A binder for this site on a (2Fe-2S) ferredoxin domain-containing protein from a Planctomycetota bacterium had to satisfy several kinds of chemistry at once. A helix and a nearby loop exposed oily side chains, a strand presented positively charged arginines, and the end of the chain offered backbone hydrogen-bonding groups and a tyrosine ring. All structures and binding outcomes described here were predicted by computer, and none came from an assay.

Target sequence, possibly a single domain of the protein: MTKLVYVCDGGDCAEKGSVELFETLRAKLAEIDPKEQRLRLRKYPCFGGCEHGINITVWPDRVFYSKITANDLDDVVDNIERDAPRIERLCGHVKPDVEEILWQMLDSPY

Starting antibody Fv: VH: EVQLLESGGGLVQPGGSLRLSCAASGFTLSMLDMNWVRQAPGKGLEWVSSIDSNKGNTYYADSVKGRFTISRDNSKNTLYLQMNSLRAEDTAVYYCAGGFTPEVYRVWGQGTTVTVSS VL: DIQMTQSPSSLSASVGDRVTITCRSSQRDSIDFNWYQQKPGKAPKLLIFVTDFLRSGVPSRFRGSGSETDFTLTISGLQPEDSATYYCQQVDEDSSTFGGGTKVEIK

Backbone model:
């Protein structure tokens, strides 16, 4: 099943290096899925989680990781590709109601 | 429930001005990239303008550059389109829409009608 | 400038038919297309995003596909409620472009 992987690109996330992190993640994902047949990497607005940025989310898995740095990316890729256990140190930083707004928008019915 | 509601449309003479409003409820407007899209009678959809959630950068279709201004007031959770130097070809239903712009317009208002006629 | 060619401009088909609508972009590296349905007097509704992801609640008879410059919307088993105008959309970094629309009518 194809997954959408989002990296936040809001102003505070960009100041923390989200542009460079996005490109690094793109390169790592291209090694395992060069035509994005299983994993599609995109950018999205930061929903008030910027103080906990950089954020990576995965849909439809409803994974929300925060405080991401380049050192985390191998673990993140393993989690996304292999359905490895969630990376607890990266979870729970953003308030549940902020996270729920993201899922409401991505899951919003026609 | 996430909703957008446009207002401010009406009949105006060529060369006149109007300001459209789009009130958002159920979400904070500045969280999303926001857009105006218009549809002339019997015609297709035409993107008009966008304001991004990042630094509030604004973008315009060539047909409206220099005449229209998109803005938002976060304290009122409202998006605006100031339309100046209106022309007959600006006659349309104007929608506000938002989502993961630039990619996806998930929420649309009902539209407000602008008629530019002598 | 991105130029979009959506075809056909209109079609008439029977309930149960398969219909296909295509969009072609002048930009070779187009990443994604979205599809919208619009019924008379109503705002457009997003049907399909990022080429082939169905929005929640969209009937499974709708399918998006395509890559690079050629993208399609397919309705397998057309229903009376599918009578509408359909628009594709491509979004650039600083602009957005809609196709010209395809009016689908039931015979």
């Amino acid at each position: 099943m194809t997954k959408l992987v989002y990296v936040c690109d809001g102003g505070d996330c960009a100041e923390k290096g989200s542009v460079e992190l996005f490109e690094t993640l793109r390169a790592k994902l291209a090694e395992i899925d060069p035509k994005e047949q299983r994993l599609r990497l995109r950018k999205y607005p930061c929903f008030g989680g910027c103080e906990h940025g950089i954020n990576i989310t995965v849909w439809p898995d409803r994974v929300f990781y925060s405080k991401i740095t380049a050192n985390d990316l191998d673990d993140v890729v393993d989690n996304i590709e292999r359905d490895a256990p969630r990376i607890e140190r990266l979870c729970g930083h953003v308030k549940p109601d902020v996270e729920e707004i993201l899922w409401q928008m991505l899951d919003s019915p026609y | 429930e996430v909703q957008l509601l446009e207002s401010g449309g009406g009949l105006v003479q060529p060369g006149g001005s109007l300001r459209l409003s789009c009130a958002a409820s159920g979400f904070t407007l500045s969280m999303l990239d926001m857009n105006w899209v218009r549809q002339a009678p019997g015609k297709g959809l035409e993107w008009v303008s966008s304001i991004d959630s990042n630094k509030g950068n604004t973008y315009y279709a060539d047909s409206v550059k220099g005449r229209f201004t998109i803005s938002r007031d976060n304290s009122k959770n409202t998006l605006y389109l100031q339309m100046n130097s209106l022309r007959a070809e600006d006659t349309a239903v104007y929608y506000c829409a938002g989502g993961f712009t630039p990619e996806v317009y998930r929420v649309w208002g009902q539209g407000t009608t602008v008629t530019v006629s002598s | 400038d991105i130029q979009m060619t959506q075809s056909p401009s209109s079609l008439s088909a029977s309930v149960g038919d398969r219909v296909t609508i295509t969009c072609r972009s002048s930009q070779r590296d187009s990443i994604d297309f979205n599809w919208y349905q619009q019924k008379p007097g109503k705002a457009p509704k997003l049907l399909i995003f990022v080429t082939d992801f169905l929005r929640s609640g969209v009937p499974s008879r709708f399918r998006g596909s395509g890559s690079e410059t050629d993208f399609t919307l397919t309705i397998s088993g057309l229903q009376p409620e599918d009578s509408a105008t359909y628009y594709c959309q491509q979004v650039d970094e600083d602009s957005s472009t809609f196709g010209g629309g395809t009016k689908v009518e039931i015979k």

Numbering runs sequentially along each chain. Antibody residues are marked heavy or light, and unmarked residues belong to the target.

Initially, heavy M31, L32, F100 and R106 covered the hydrophobic patch of F47, I101, L102, M105 and L106. Light D32 and D52 formed salt bridges with R42 and R40, respectively, while light F49 and F53 lay against L4 and W59. Light R55 and S56, with nearby framework residues, held the target's tail from S108 to Y110. Each round mutated the parent, meaning the best design up to that point.

## Round 1: CDR-H3 and CDR-L2

Heavy F100->M + light D52->Q scored below the parent. The methionine kept F47 and L102 and exchanged L106 for M105. The glutamine still hydrogen-bonded to R40 but could not form a salt bridge. Losing that charge pairing was a plausible cost, although the mutations were not tested separately.

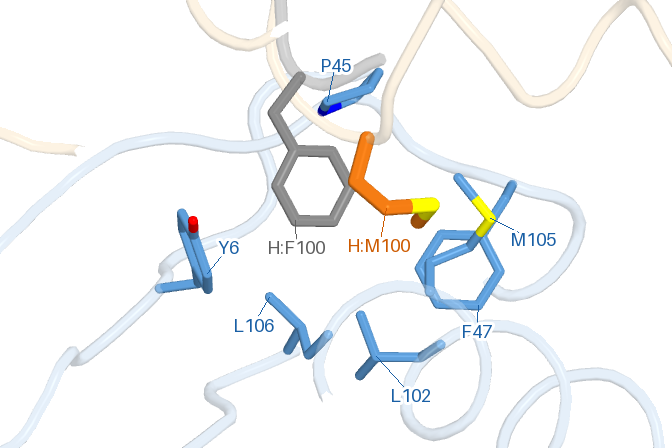
Heavy F100->M is shown with the old side chain in gray, the new one in orange, and target residues including F47, L102, M105 and L106 in blue. Only one of the repeated predictions is pictured each time, with dashes for its possible hydrogen bonds; the description keeps to bonds found in a majority of the models.

## Round 2: CDR-H1 and CDR-L2

With heavy F27->I + light F53->H, the modelled interface deteriorated. Heavy I27 only grazed M105. The more polar histidine left L4, R40 and W59 for M1 and P60, and hydrogen-bonded to the T2 backbone. The antibody shifted, and new polar contacts elsewhere apparently did not offset the lost hydrophobic packing and the broken bridge from light D52 to R40.

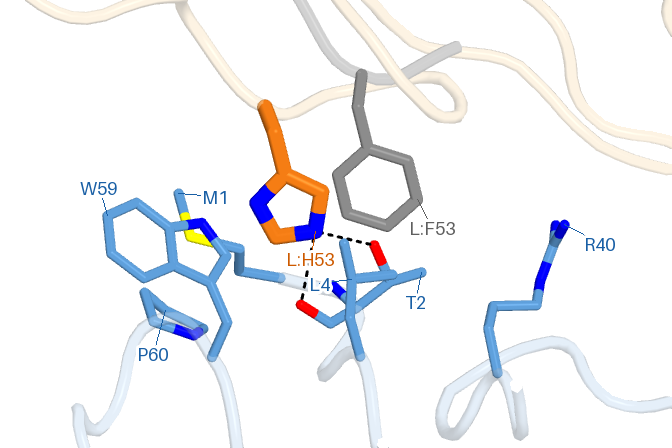
Light F53->H is shown with M1, T2, L4, R40, W59 and P60.

## Round 3: Light-chain aspartates

Light D32->Y + light D52->S produced a large predicted loss. Neutral side chains replaced the acidic partners of R42 and R40, which probably removed much of the attraction to this basic strand. The complex could not be modelled reliably, so the new contacts were unknown.

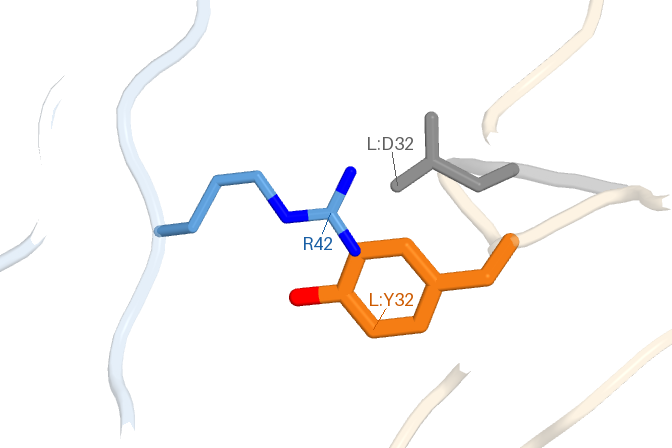
Light D32->Y is shown with R42.

## Round 4: CDR-H1 and CDR-L1

Heavy L32->I + light I31->W left predicted affinity about level. The leucine had rested on F47 and M105, whereas the isoleucine merely brushed M105. The tryptophan reached E36 and R42 from a previously unengaged position, so packing gained on one chain may have balanced packing lost on the other. Neither mutation was kept.

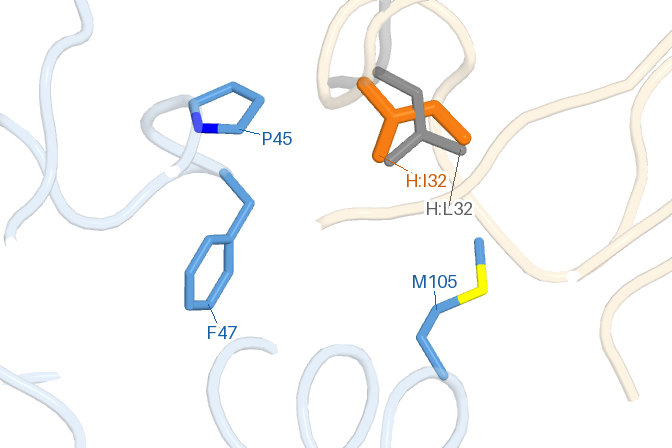
Heavy L32->I appears with P45, F47 and M105.

## Round 5: Heavy 100 and light 55

After heavy F100->L + light R55->Q, the modelled interaction got weaker. The leucine remained on the hydrophobic patch, touching F47, I101, L102 and M105. The glutamine retained Y110 and the S108 backbone but lost P109 and the hydrogen bond to the S108 side chain, suggesting a looser hold on the tail.

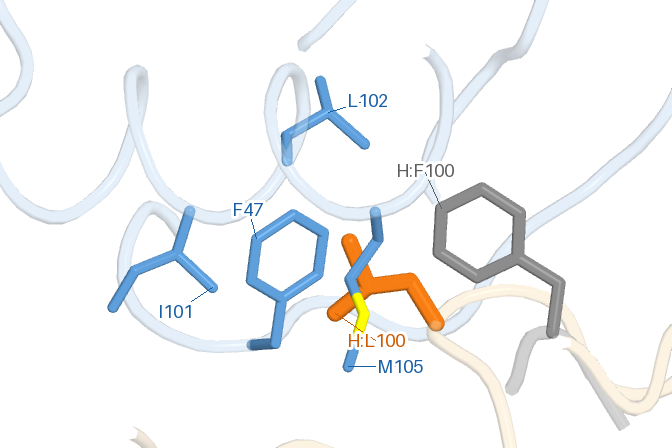
Heavy F100->L is shown with F47, I101, L102 and M105, the old binder overlaid on the new pose.

## Round 6: Heavy 33 and light 52

Heavy D33->G + light D52->E lowered predicted affinity. The glycine gave up only a marginal contact with P45, and the glutamate preserved the R40 salt bridge while adding a hydrogen bond to T2. The contacts did not explain this loss.

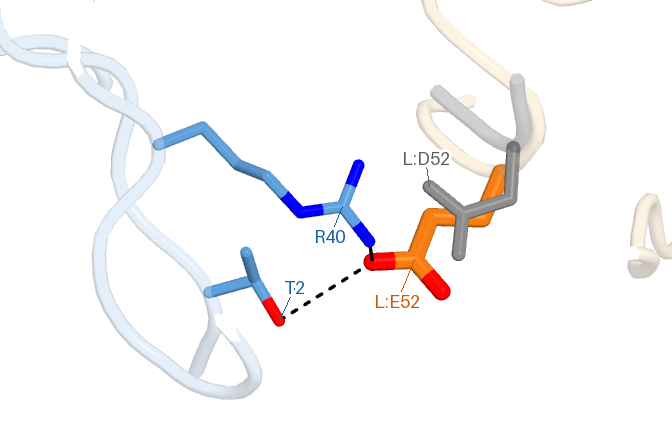
Light D52->E is drawn with T2 and R40.

## Round 7: CDR-H1, CDR-L1 and CDR-L2

Heavy L32->M + light I31->L + light D52->N + light F53->Y scored far below the parent. The antibody moved, heavy M32 lost F47 and M105, and light L31 only skimmed the arginines. The asparagine no longer bridged to R40, while the tyrosine left L4 and hydrogen-bonded to the backbone of T2 and K3. As with histidine, a polar ring at light 53 may have encouraged a less favorable placement.

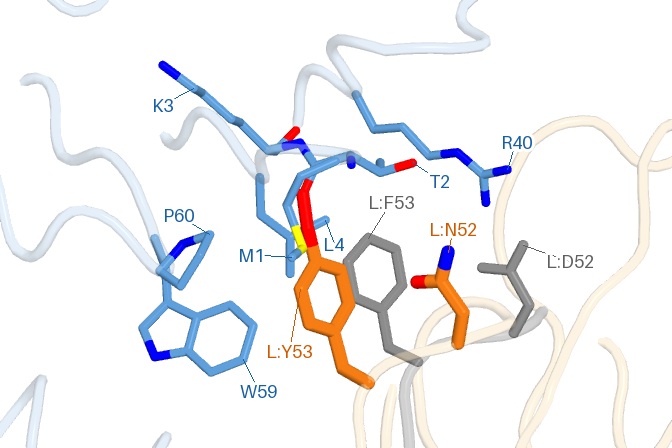
Light F53->Y + light D52->N are shown with target residues including T2, K3, L4, R40 and W59.

## Round 8: CDR-H3 and CDR-L1

Heavy F100->Y + light D32->G made little predicted difference, and the parent stayed. The tyrosine kept F47 but traded L102 and L106 for I101 and M105. The glycine removed the R42 salt bridge, although the backbone of light I31 gained a hydrogen bond to that arginine. This bridge therefore seemed replaceable, at least in this combination.

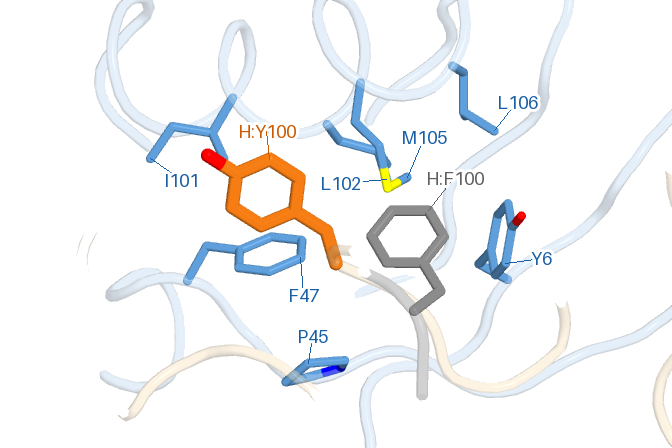
Heavy F100->Y appears among target residues including F47, I101, L102, M105 and L106.

## Round 9: CDR-L1 and framework

Light D32->V + light F49->W weakened the modelled interaction. The valine lost R42, this time without a compensating backbone bond. The tryptophan kept L4 and W59 and extended to L106. Either that added packing was worth less than the salt bridge, or the larger ring may have carried a cost of its own.

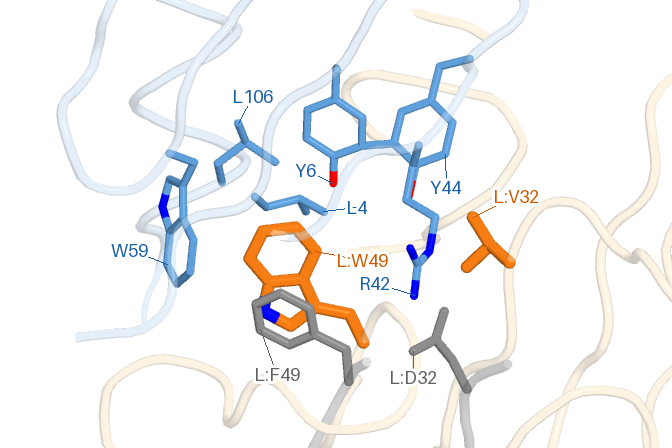
Light F49->W + light D32->V are drawn with target residues including L4, R42, W59 and L106.

## Round 10: CDR-H1 and light 55

Heavy F27->I + heavy M31->I + heavy L32->I + light R55->F brought a predicted loss. Heavy I27 reached M105, but heavy I31 and I32 withdrew from the hydrophobic patch. The phenylalanine lay against S108 and P109 without arginine's hydrogen bonds, and light L47, S56 and V58 all lost Y110. Either disturbed region could have accounted for the decline.

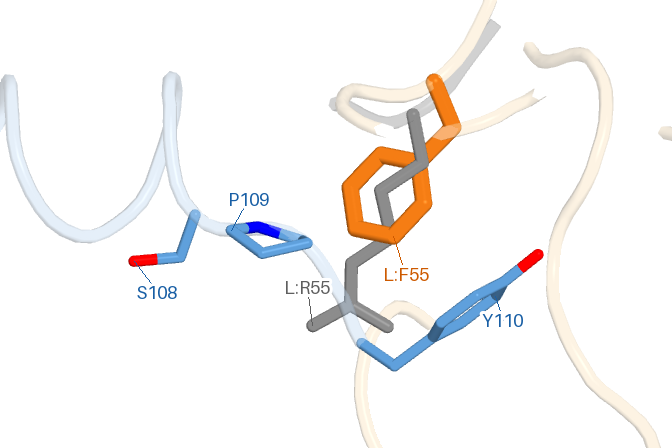
Light R55->F is shown with S108, P109 and Y110.

## Round 11: Heavy 27 and light 55

With heavy F27->H + light R55->K, predicted affinity fell sharply. No dependable binding geometry emerged. Lysine preserved the positive charge but lacked arginine's flat, hydrogen-bond-rich guanidinium group, which may have mattered at S108. Heavy F27 had made no stable target contact, though it might have supported its own loop.

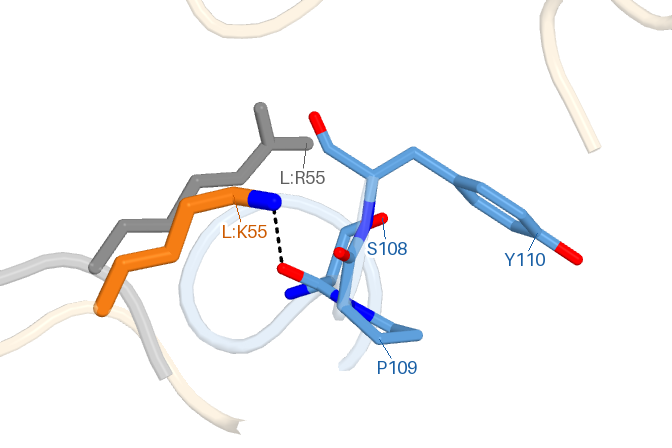
Light R55->K appears with S108, P109 and Y110.

## Round 12: Within CDR-H3

Heavy F100->W + heavy E103->Y scored roughly even with the parent and was not retained. The tryptophan touched M105 in place of F47, L102 and L106, and heavy 103 remained unengaged. Extra aromatic bulk brought no evident benefit, though the contacts left unclear why the lost packing cost so little.

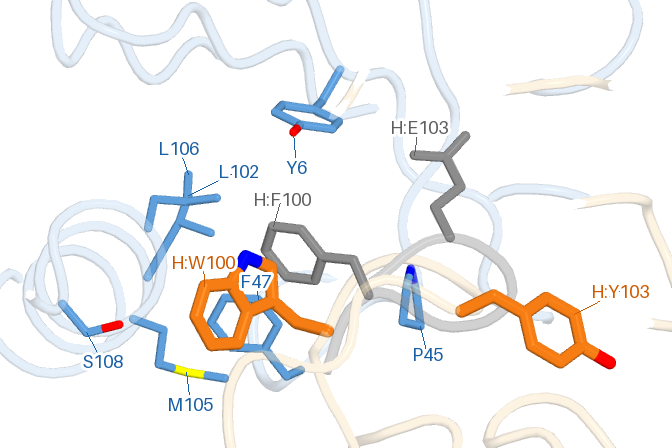
Heavy F100->W + heavy E103->Y are shown with target residues including F47, L102, M105 and L106.

## Round 13: Heavy 31 and light 53

With heavy M31->Q + light F53->I, the modelled interface improved, and this design became the parent. Heavy 31 exchanged its packing against F47 and I101 for a hydrogen bond from its backbone to Y44. The isoleucine released R40 but kept T2, L4 and W59. A compact nonpolar side chain seemed to suit that surface, although neither mutation could be credited alone.

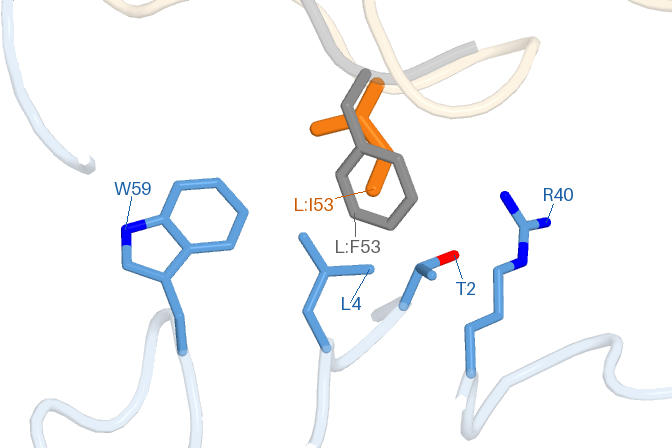
Light F53->I is drawn with T2, L4, R40 and W59.

## Round 14: Within CDR-L2

Light R55->N + light S56->E made the modelled interaction much weaker than the new parent's. The original residues had hydrogen-bonded to S108 and the Y110 backbone, and the variant could not be placed with confidence. Asparagine may have been too short, and glutamate may have been repelled by D107 or the chain's terminal carboxylate.

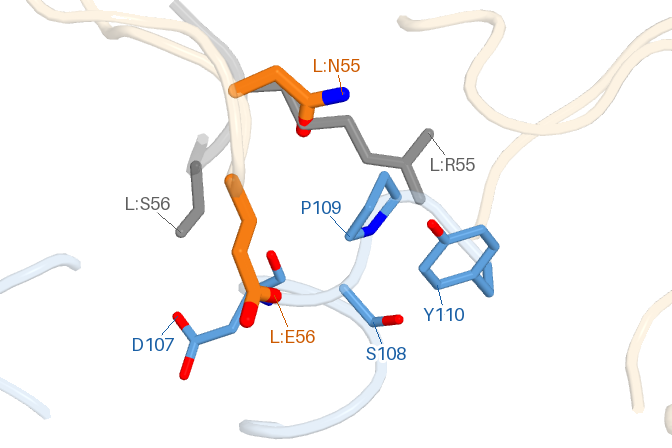
Light R55->N + light S56->E appear with D107, S108, P109 and Y110.

## Round 15: CDR-H2, CDR-H3 and CDR-L3

Heavy N57->T + heavy F100->I + heavy R106->M + light V91->S gave a predicted gain, and all were carried forward. The isoleucine kept L102, M105 and L106 while giving up the parent's contacts with Y44 and F47. The methionine retained M105, and L106, released by heavy 106, met light F49. Uncharged aliphatic side chains plausibly suited this oily helix. Heavy 57 and light 91 made no stable target contact before or after, but indirect effects remained possible.

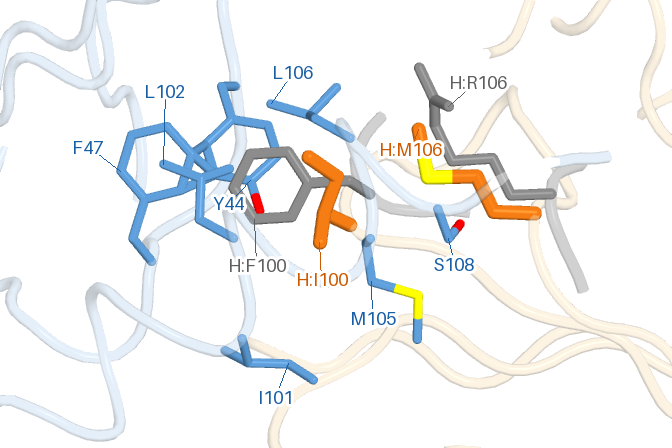
Heavy F100->I + heavy R106->M are shown with target residues including Y44, F47, L102, M105 and L106.

## Round 16: CDR-H2 and CDR-L1

Heavy N54->G + light F33->V scored above the parent, and both were kept. Heavy 54 went from grazing G10 and G11 to grazing F47, while light 33 stayed unengaged. Such faint contacts did not explain the gain, which might have reflected changes in loop shape.

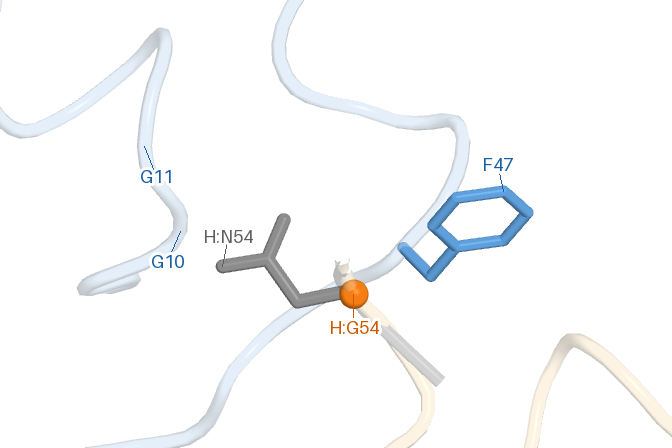
Heavy N54->G is drawn with G10, G11 and F47.

## The resulting design

The best design combined the mutations of rounds 13, 15 and 16, and its confidently modelled interface scored far above the starting one.

Final Fv: VH: EVQLLESGGGLVQPGGSLRLSCAASGFTLSQLDMNWVRQAPGKGLEWVSSIDSGKGTTYYADSVKGRFTISRDNSKNTLYLQMNSLRAEDTAVYYCAGGITPEVYMVWGQGTTVTVSS VL: DIQMTQSPSSLSASVGDRVTITCRSSQRDSIDVNWYQQKPGKAPKLLIFVTDILRSGVPSRFRGSGSETDFTLTISGLQPEDSATYYCQQSDEDSSTFGGGTKVEIK

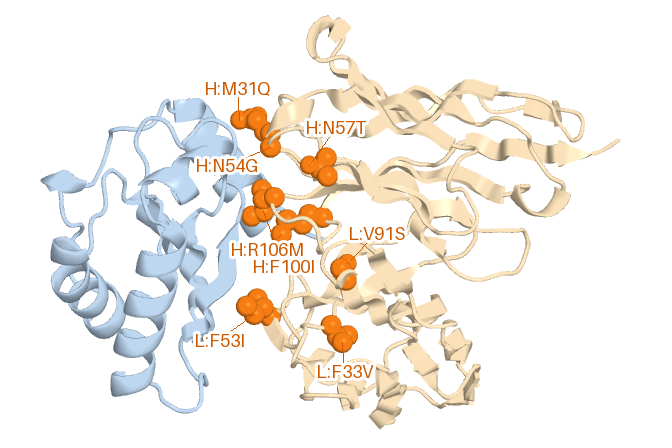
The whole final complex shows the target in pale blue, the antibody in pale orange, and side chains that differ from the start as orange spheres.

## What the predictions favored

On the target's helix, the predictions favored a nonpolar cover. Heavy I100 met Y6, L102, M105 and L106, heavy V2, L32, M106 and V107 gathered around M105, and heavy F27 and Q31 lay against I101. Heavy Q31 also hydrogen-bonded to the D97 backbone. Larger aromatics at heavy 100 showed no advantage in the combinations tried.

Along the strands, the favored arrangement was aspartate at light 52 facing R40, with nonpolar isoleucine at light 53 against T2 and W59. Light D32 paired with R42 but appeared more dispensable. At the tail, light R55 hydrogen-bonded to S108, the light S56 backbone bonded to that of Y110, and light framework residues K45, L47, V58 and P59 surrounded the tyrosine.

The predictions argued against polar rings at light 53 and against replacing light D52, light R55 or heavy F27. Every design with such a change scored below its parent, even when charge was conserved. Because mutations always came in groups, these preferences remained inferences from recurring patterns.